The target is an HdeA family protein from Hyphomicrobiales, and its site is a mostly helical surface with an adjoining loop. The binder is a nanobody, and both chains are numbered sequentially, with no antibody numbering scheme. All structures and outcomes here are computed rather than measured, so real binding may differ.

Target sequence: MTGRFPKIALAAFAGLACALPAAAQDEPVINMQDIDCRTMLKMGGDEQAYTLLYFHGYVSGTKADMVFNGPAFREATDKIMDFCIDNPSAALMEGFEKNR

Starting nanobody: QVQLVQSGGGLVQAGGSLRLSCAASVRVSDLLYAGWYRQAPGKQRELVADIFPKGDTNYADSGKGRFTISRDNAKNTVYLQMNRLKPEDTAVYYCHAILDYRTQESAWGQGTQVTVSS

The two are predicted to dock like this:
Amino acid sequence: MTGRFPKIALAAFAGLACALPAAAQDEPVINMQDIDCRTMLKMGGDEQAYTLLYFHGYVSGTKADMVFNGPAFREATDKIMDFCIDNPSAALMEGFEKNR
Amino acid sequence: QVQLVQSGGGLVQAGGSLRLSCAASVRVSDLLYAGWYRQAPGKQRELVADIFPKGDTNYADSGKGRFTISRDNAKNTVYLQMNRLKPEDTAVYYCHAILDYRTQESAWGQGTQVTVSS
């Protein structure tokens, strides 16, 4: 399967504004450590993609790694998805810790 | 394409039981996710119960202790056993299954009405 990262709106956690009513004022504040695998797996496709990309960015940041390695991120993402399918109650960050 | 065909709904008195069935066009053991959702008139669709391949289950508080999700590989069917039904359980119930997250191969069942009379 050819790997494509879906186009990601950088404001994905705070508001995918194109789908929201104009009066949406209370955007959620979410700790990344509170997102579990079950929640990530049930996200819609665009939300899931930008969530995974955000976590990848965080991990790269903690390593001071400025290089985007598409094939490596794709491979890691596949392993993270497999981890989460087997462990839906685990924190999503644990999937990243084990595969990044 | 995955197809899901639901059965088992209907009218029941409060305190009664129903078993909802969701027959899959693929082997149920190949599903990466199966879940039951419900939608009452004027409300958003909400999760009722789901099950993952290793048997990890989760239940919404509204049905916890009364509802049981299960799979029967021989009959290729996902079930929702609903006991001690209440009028507030009245809704259209939908099954959902995911075969592959990477290709997004998934399906929803057609919905079945459950009506609980007081």

The site has a basic side (R38, K42), an acidic side (D78, D82, D86), nonpolar residues (L41, M81, I85) and a loop (P88, S89). In the starting design, the first lead, binder D50 forms salt bridges with target R38 and K42, while binder F52 lies against target R38, L41 and P88. Binder Y101 covers the three nonpolar residues, and binder R102 pairs with target D78. All mutations are in the binder.

The first variant, L32N+P53I+N58L, is predicted to bind more strongly than the starting design and becomes the current lead. In CDR1, N32 rests on target I85 as leucine did. In CDR2, L58 keeps the contact with target R38, and I53 only grazes target I85 and D86, whereas proline packed against I85. Binder Y101 loses target M81, and binder R102 loses its salt bridge to target D78. These contacts do not explain the gain.

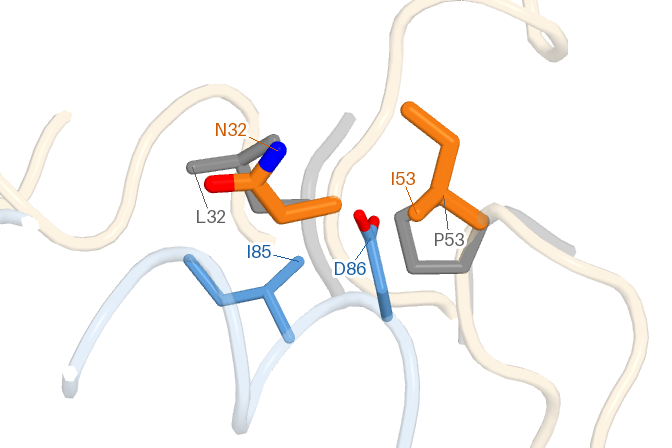
P53I and L32N near target I85 and D86, with old side chains gray, new ones orange and target residues blue. Only one of the repeated predictions is pictured each time, with dashes for its possible hydrogen bonds; the text goes by what most predictions agree on, which may be fewer bonds.

The I53S+L58N variant is expected to associate less readily than the current lead. It cannot be placed reliably on the target. Both mutations exchange nonpolar side chains for polar ones, which may weaken packing near target I85 and R38.

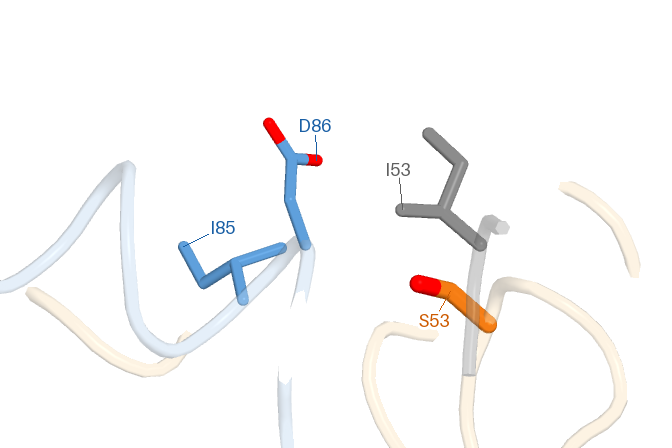
I53S beside target I85 and D86.

With K54D introduced in CDR2, predicted affinity falls. Binder K54 lies against target D86, so an aspartate here would plausibly be repelled, although the variant's pose is too uncertain to show this.

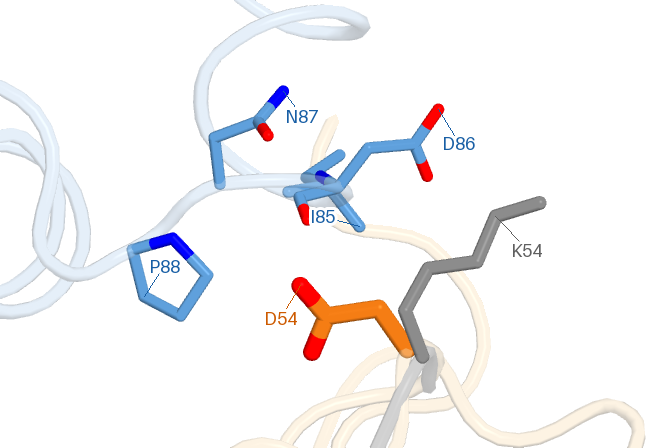
K54D laid onto the lead's pose, with target I85, D86, N87 and P88.

Y101K, in CDR3, is modelled to bind more weakly than the current lead. Lysine keeps contact with target I85 and forms a salt bridge with target D82, but gives up target L41. Binder R102 loses the salt bridge to target D82 and the hydrogen bond to the target D78 backbone that it makes in the lead. The new charge may simply displace its neighbor while sacrificing nonpolar packing.

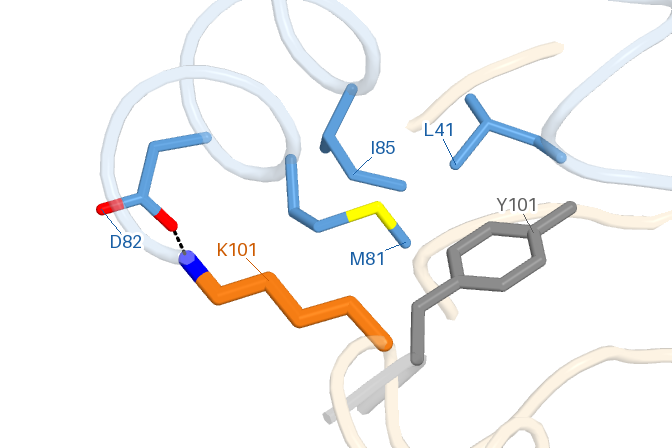
Y101K among target L41, M81, D82 and I85.

The CDR2 variant D56W+T57N is predicted to associate far less readily, and no dependable pose emerges. In the lead, binder D56 pairs with target R38, lies against P88 and hydrogen bonds to S89, while binder T57 only brushes R38. Replacing the small acid with a bulky ring is the likelier cause, though the mutations are not separated.

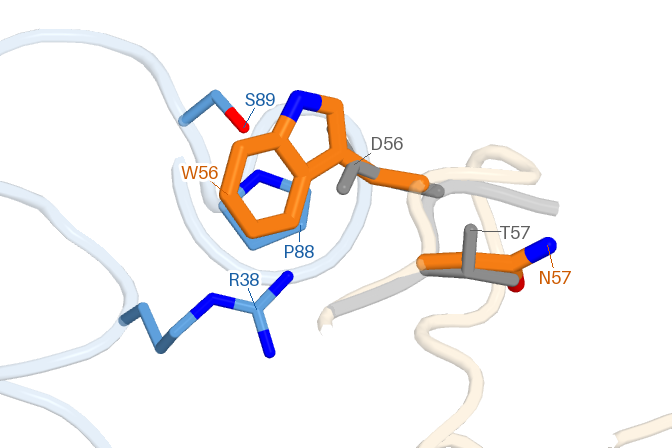
D56W+T57N laid onto the lead's pose, near target R38, P88 and S89.

With Y101V introduced, computed affinity rises sharply, and this variant becomes the current lead. Valine retains target L41 and I85 and adds M81, suggesting a better fit to the nonpolar patch. Binder R102 also reaches target M81, and binder Q104 gains contact with target G44 and a hydrogen bond to the G45 backbone. These gains apparently outweigh the loss of contacts from binder N32 to target I85 and from binder D56 to target S89.

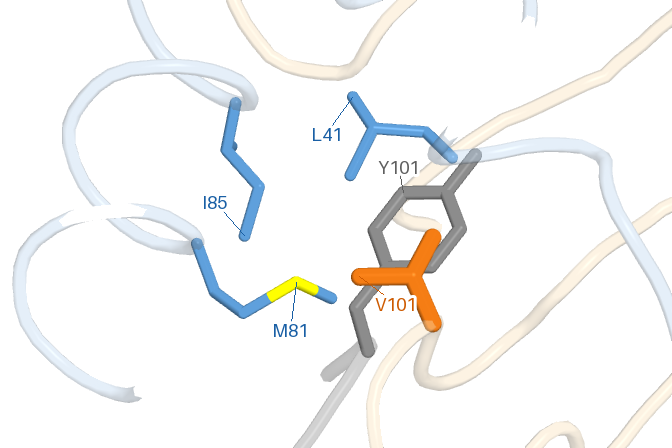
Y101V against target L41, M81 and I85.

D50Q+D56E+L58R is expected to bind far more weakly than the current lead, and its placement is uncertain. All three CDR2 positions contact target R38 in the lead. Q50 removes the charge that pairs with target R38 and K42, E56 lengthens another acidic partner, and R58 adds a positive charge nearby. Together they probably spoil the charge match.

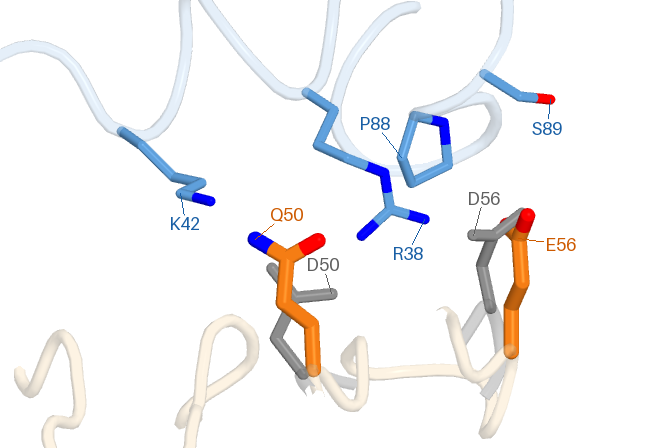
D56E and D50Q laid onto the lead's pose, with target R38, K42, P88 and S89.

The CDR3 variant I98L+V101W is predicted to associate more readily and is carried forward as the current lead. W101 keeps target M81 and I85, trades L41 for D78, and hydrogen bonds to D82. An indole may suit this border between nonpolar and acidic residues, although its effect is not isolated. Binder I98 skimmed target L41 and K42, and L98 makes no stable contact. Binder N32 and D56 regain their lost contacts, while binder K54 loses a salt bridge to target D86 and binder R102 loses its contacts with target D78 and M81.

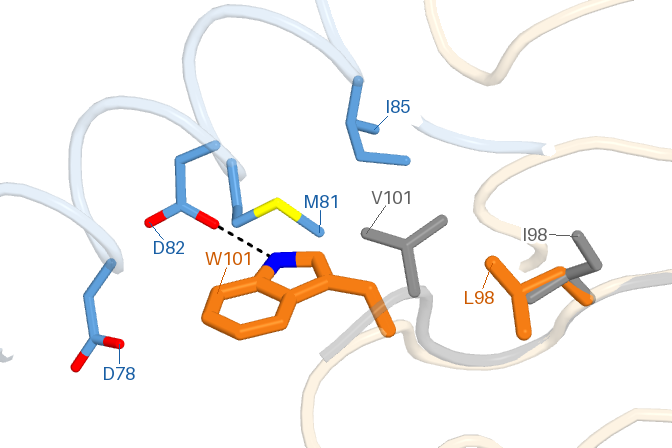
I98L+V101W with target D78, M81, D82 and I85, the previous binder laid onto the new pose.

With K54N+W101Y introduced, modelled affinity falls steeply. N54 hydrogen bonds to the backbone of target D86, the residue that lysine lay against. Y101 keeps target M81, I85 and the hydrogen bond to D82, but loses D78. The smaller ring, the missing positive charge or both may be responsible.

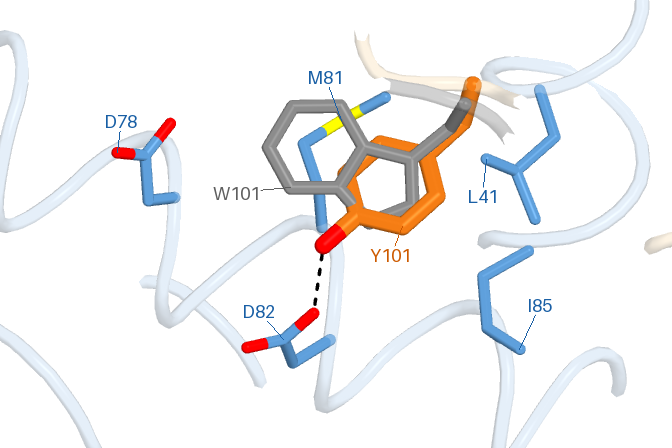
W101Y among target L41, D78, M81, D82 and I85.

I53P, which restores the starting residue, is predicted to bind far more weakly than the current lead. Both side chains contact target I85, but binder F52 loses target L41, and target R38 loses its packing with binder D50 and its salt bridge with binder D56. Proline may constrain CDR2 in a way that misplaces these neighbors.

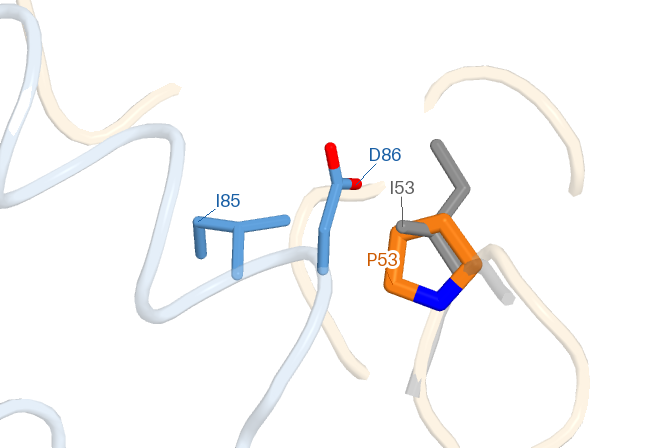
I53P beside target I85 and D86.

The D50E variant is expected to associate less readily. Glutamate preserves the salt bridges to target R38 and K42, and binder Y33 gains a hydrogen bond to K42. However, binder F52 loses target L41, and binder D56 loses target R38 and S89. The extra methylene probably shifts the loop, so length appears to matter as well as charge.

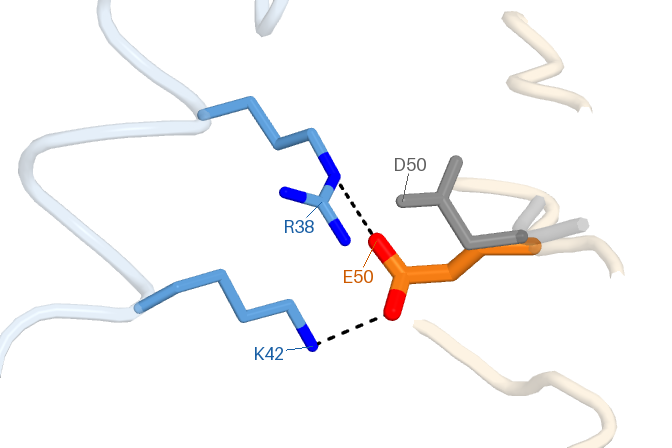
D50E facing target R38 and K42.

With Y33E+L58I introduced, predicted affinity drops sharply. In CDR1, E33 replaces aromatic packing against target K42 with a salt bridge, while I58 keeps target R38 and adds P88. Binder K54 also pairs with target D86, but binder D56 loses its bonds to target R38 and S89. The new ion pairs apparently do not compensate for the losses.

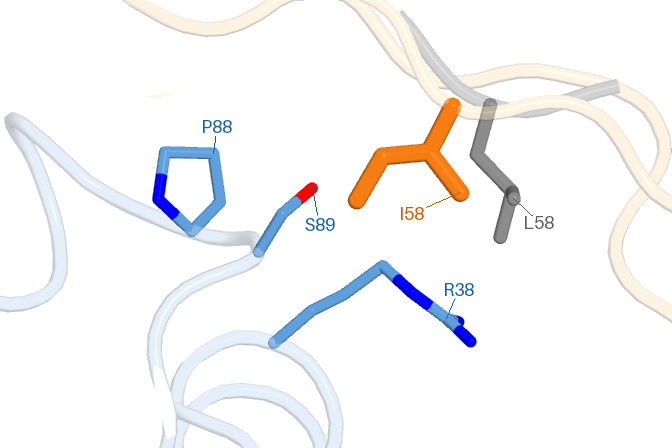
L58I near target R38, P88 and S89.

I53R+K54R is computed to bind more weakly than the current lead. The arginines keep the existing packing against target I85 and D86, and both form salt bridges with D86. Binder D56 again loses target R38 and S89, and binder W101 loses its hydrogen bond to target D82. Accommodating the long side chains may disturb these other contacts.

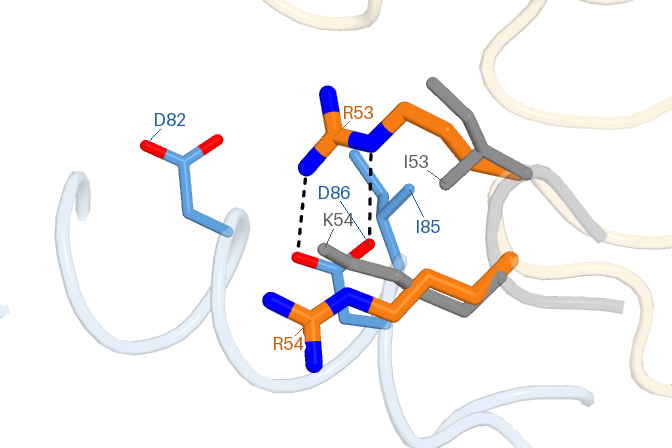
I53R+K54R with target D82, I85 and D86.

The N32Y+D56S variant is predicted to associate far less readily, with no trustworthy arrangement on the target. Serine cannot reproduce the salt bridge from binder D56 to target R38, and tyrosine adds bulk where binder N32 meets target I85. Either could contribute.

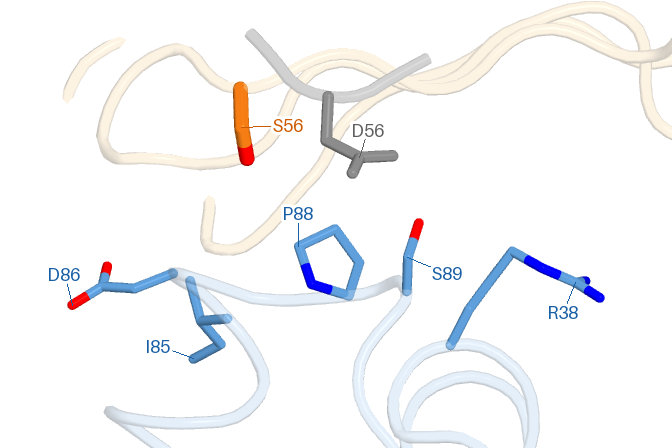
D56S with target R38, I85, D86, P88 and S89.

With K54H introduced, expected affinity falls. Histidine stays against target D86 and adds a hydrogen bond to it, but is mostly uncharged at neutral pH. Lysine's flexible, positive side chain may suit this acidic edge better.

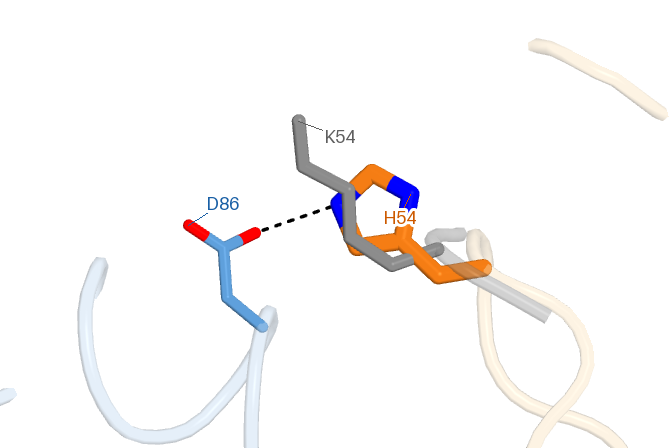
K54H beside target D86.

Y33M+D50Y is modelled to bind far more weakly than the current lead, and its binding mode is unresolved. It removes both the ring that rests on target K42 and the acid that pairs with target R38 and K42, probably leaving the basic side poorly matched.

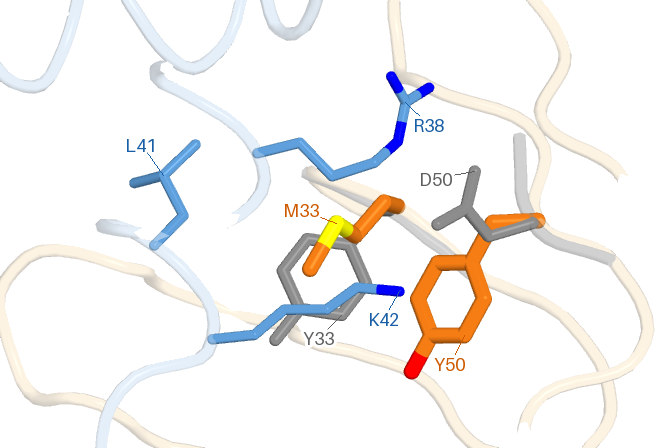
Y33M+D50Y laid onto the lead's pose, near target R38, L41 and K42.

The T57E variant is predicted to associate about as readily as the current lead, which is retained. Threonine and glutamate both make only marginal contact with target R38, so the added charge seems too peripheral to help.

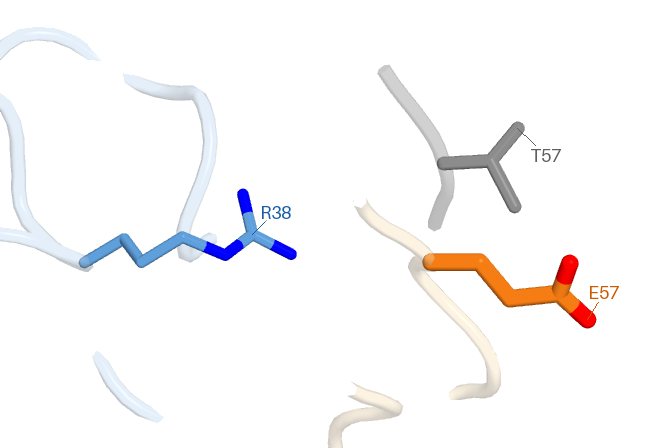
T57E near target R38.

With Y33D+D50E+W101H introduced, computed affinity falls steeply, and no reliable pose is found. D50E is already unfavorable alone. Here the binder also gives up its ring against target K42 and offers a smaller, more polar ring to target M81 and I85, which may compound the loss.

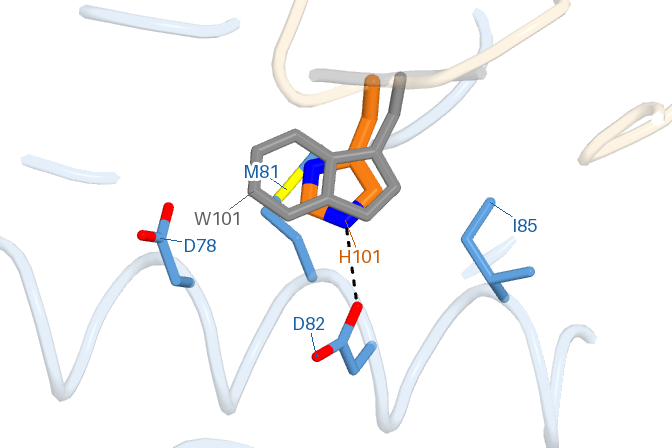
W101H among target D78, M81, D82 and I85.

The best design overall is the lead produced by I98L+V101W, which differs from the start by L32N+P53I+N58L+I98L+Y101W. Its interface is confidently modelled, and it is predicted to bind far more strongly than the starting nanobody.

Final sequence: QVQLVQSGGGLVQAGGSLRLSCAASVRVSDLNYAGWYRQAPGKQRELVADIFIKGDTLYADSGKGRFTISRDNAKNTVYLQMNRLKPEDTAVYYCHALLDWRTQESAWGQGTQVTVSS

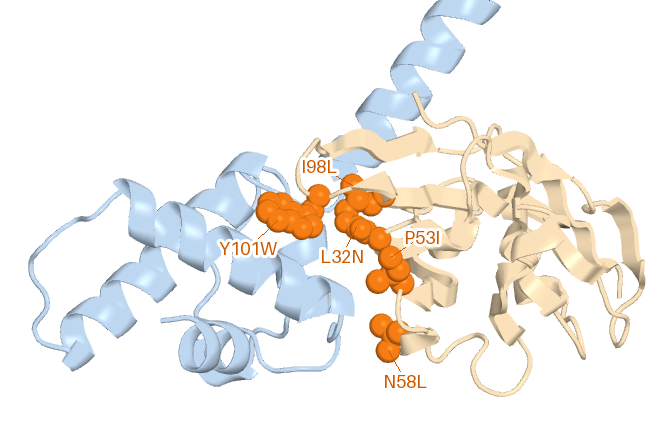
The final complex, with the target pale blue, the binder pale orange and side chains that differ from the start as orange spheres.

The predictions favor a binder that meets target R38 and K42 with short acids at positions 50 and 56, the latter also reaching the target loop at P88 and S89. Binder Y33, F52 and L58 pack around these basic residues, and framework Y37 hydrogen bonds to target K42. Near target I85 and D86, the preferred binder residues are isoleucine at 53 and lysine at 54. Binder position 101 favors a largely nonpolar side chain covering target M81 and I85: valine does much better than tyrosine, and tryptophan, introduced with L98, does better again. Beside it, binder R102 pairs with target D82, while binder position 57 tolerates glutamate.

The predictions disfavor proline at binder position 53, aspartate or histidine at 54, lysine at 101 and even a slightly longer acid at 50. Every variant that replaces binder Y33 or D56 also fares much worse, though always alongside other mutations. New salt bridges that come at the expense of existing contacts, particularly those of binder D56, tend to lower predicted affinity.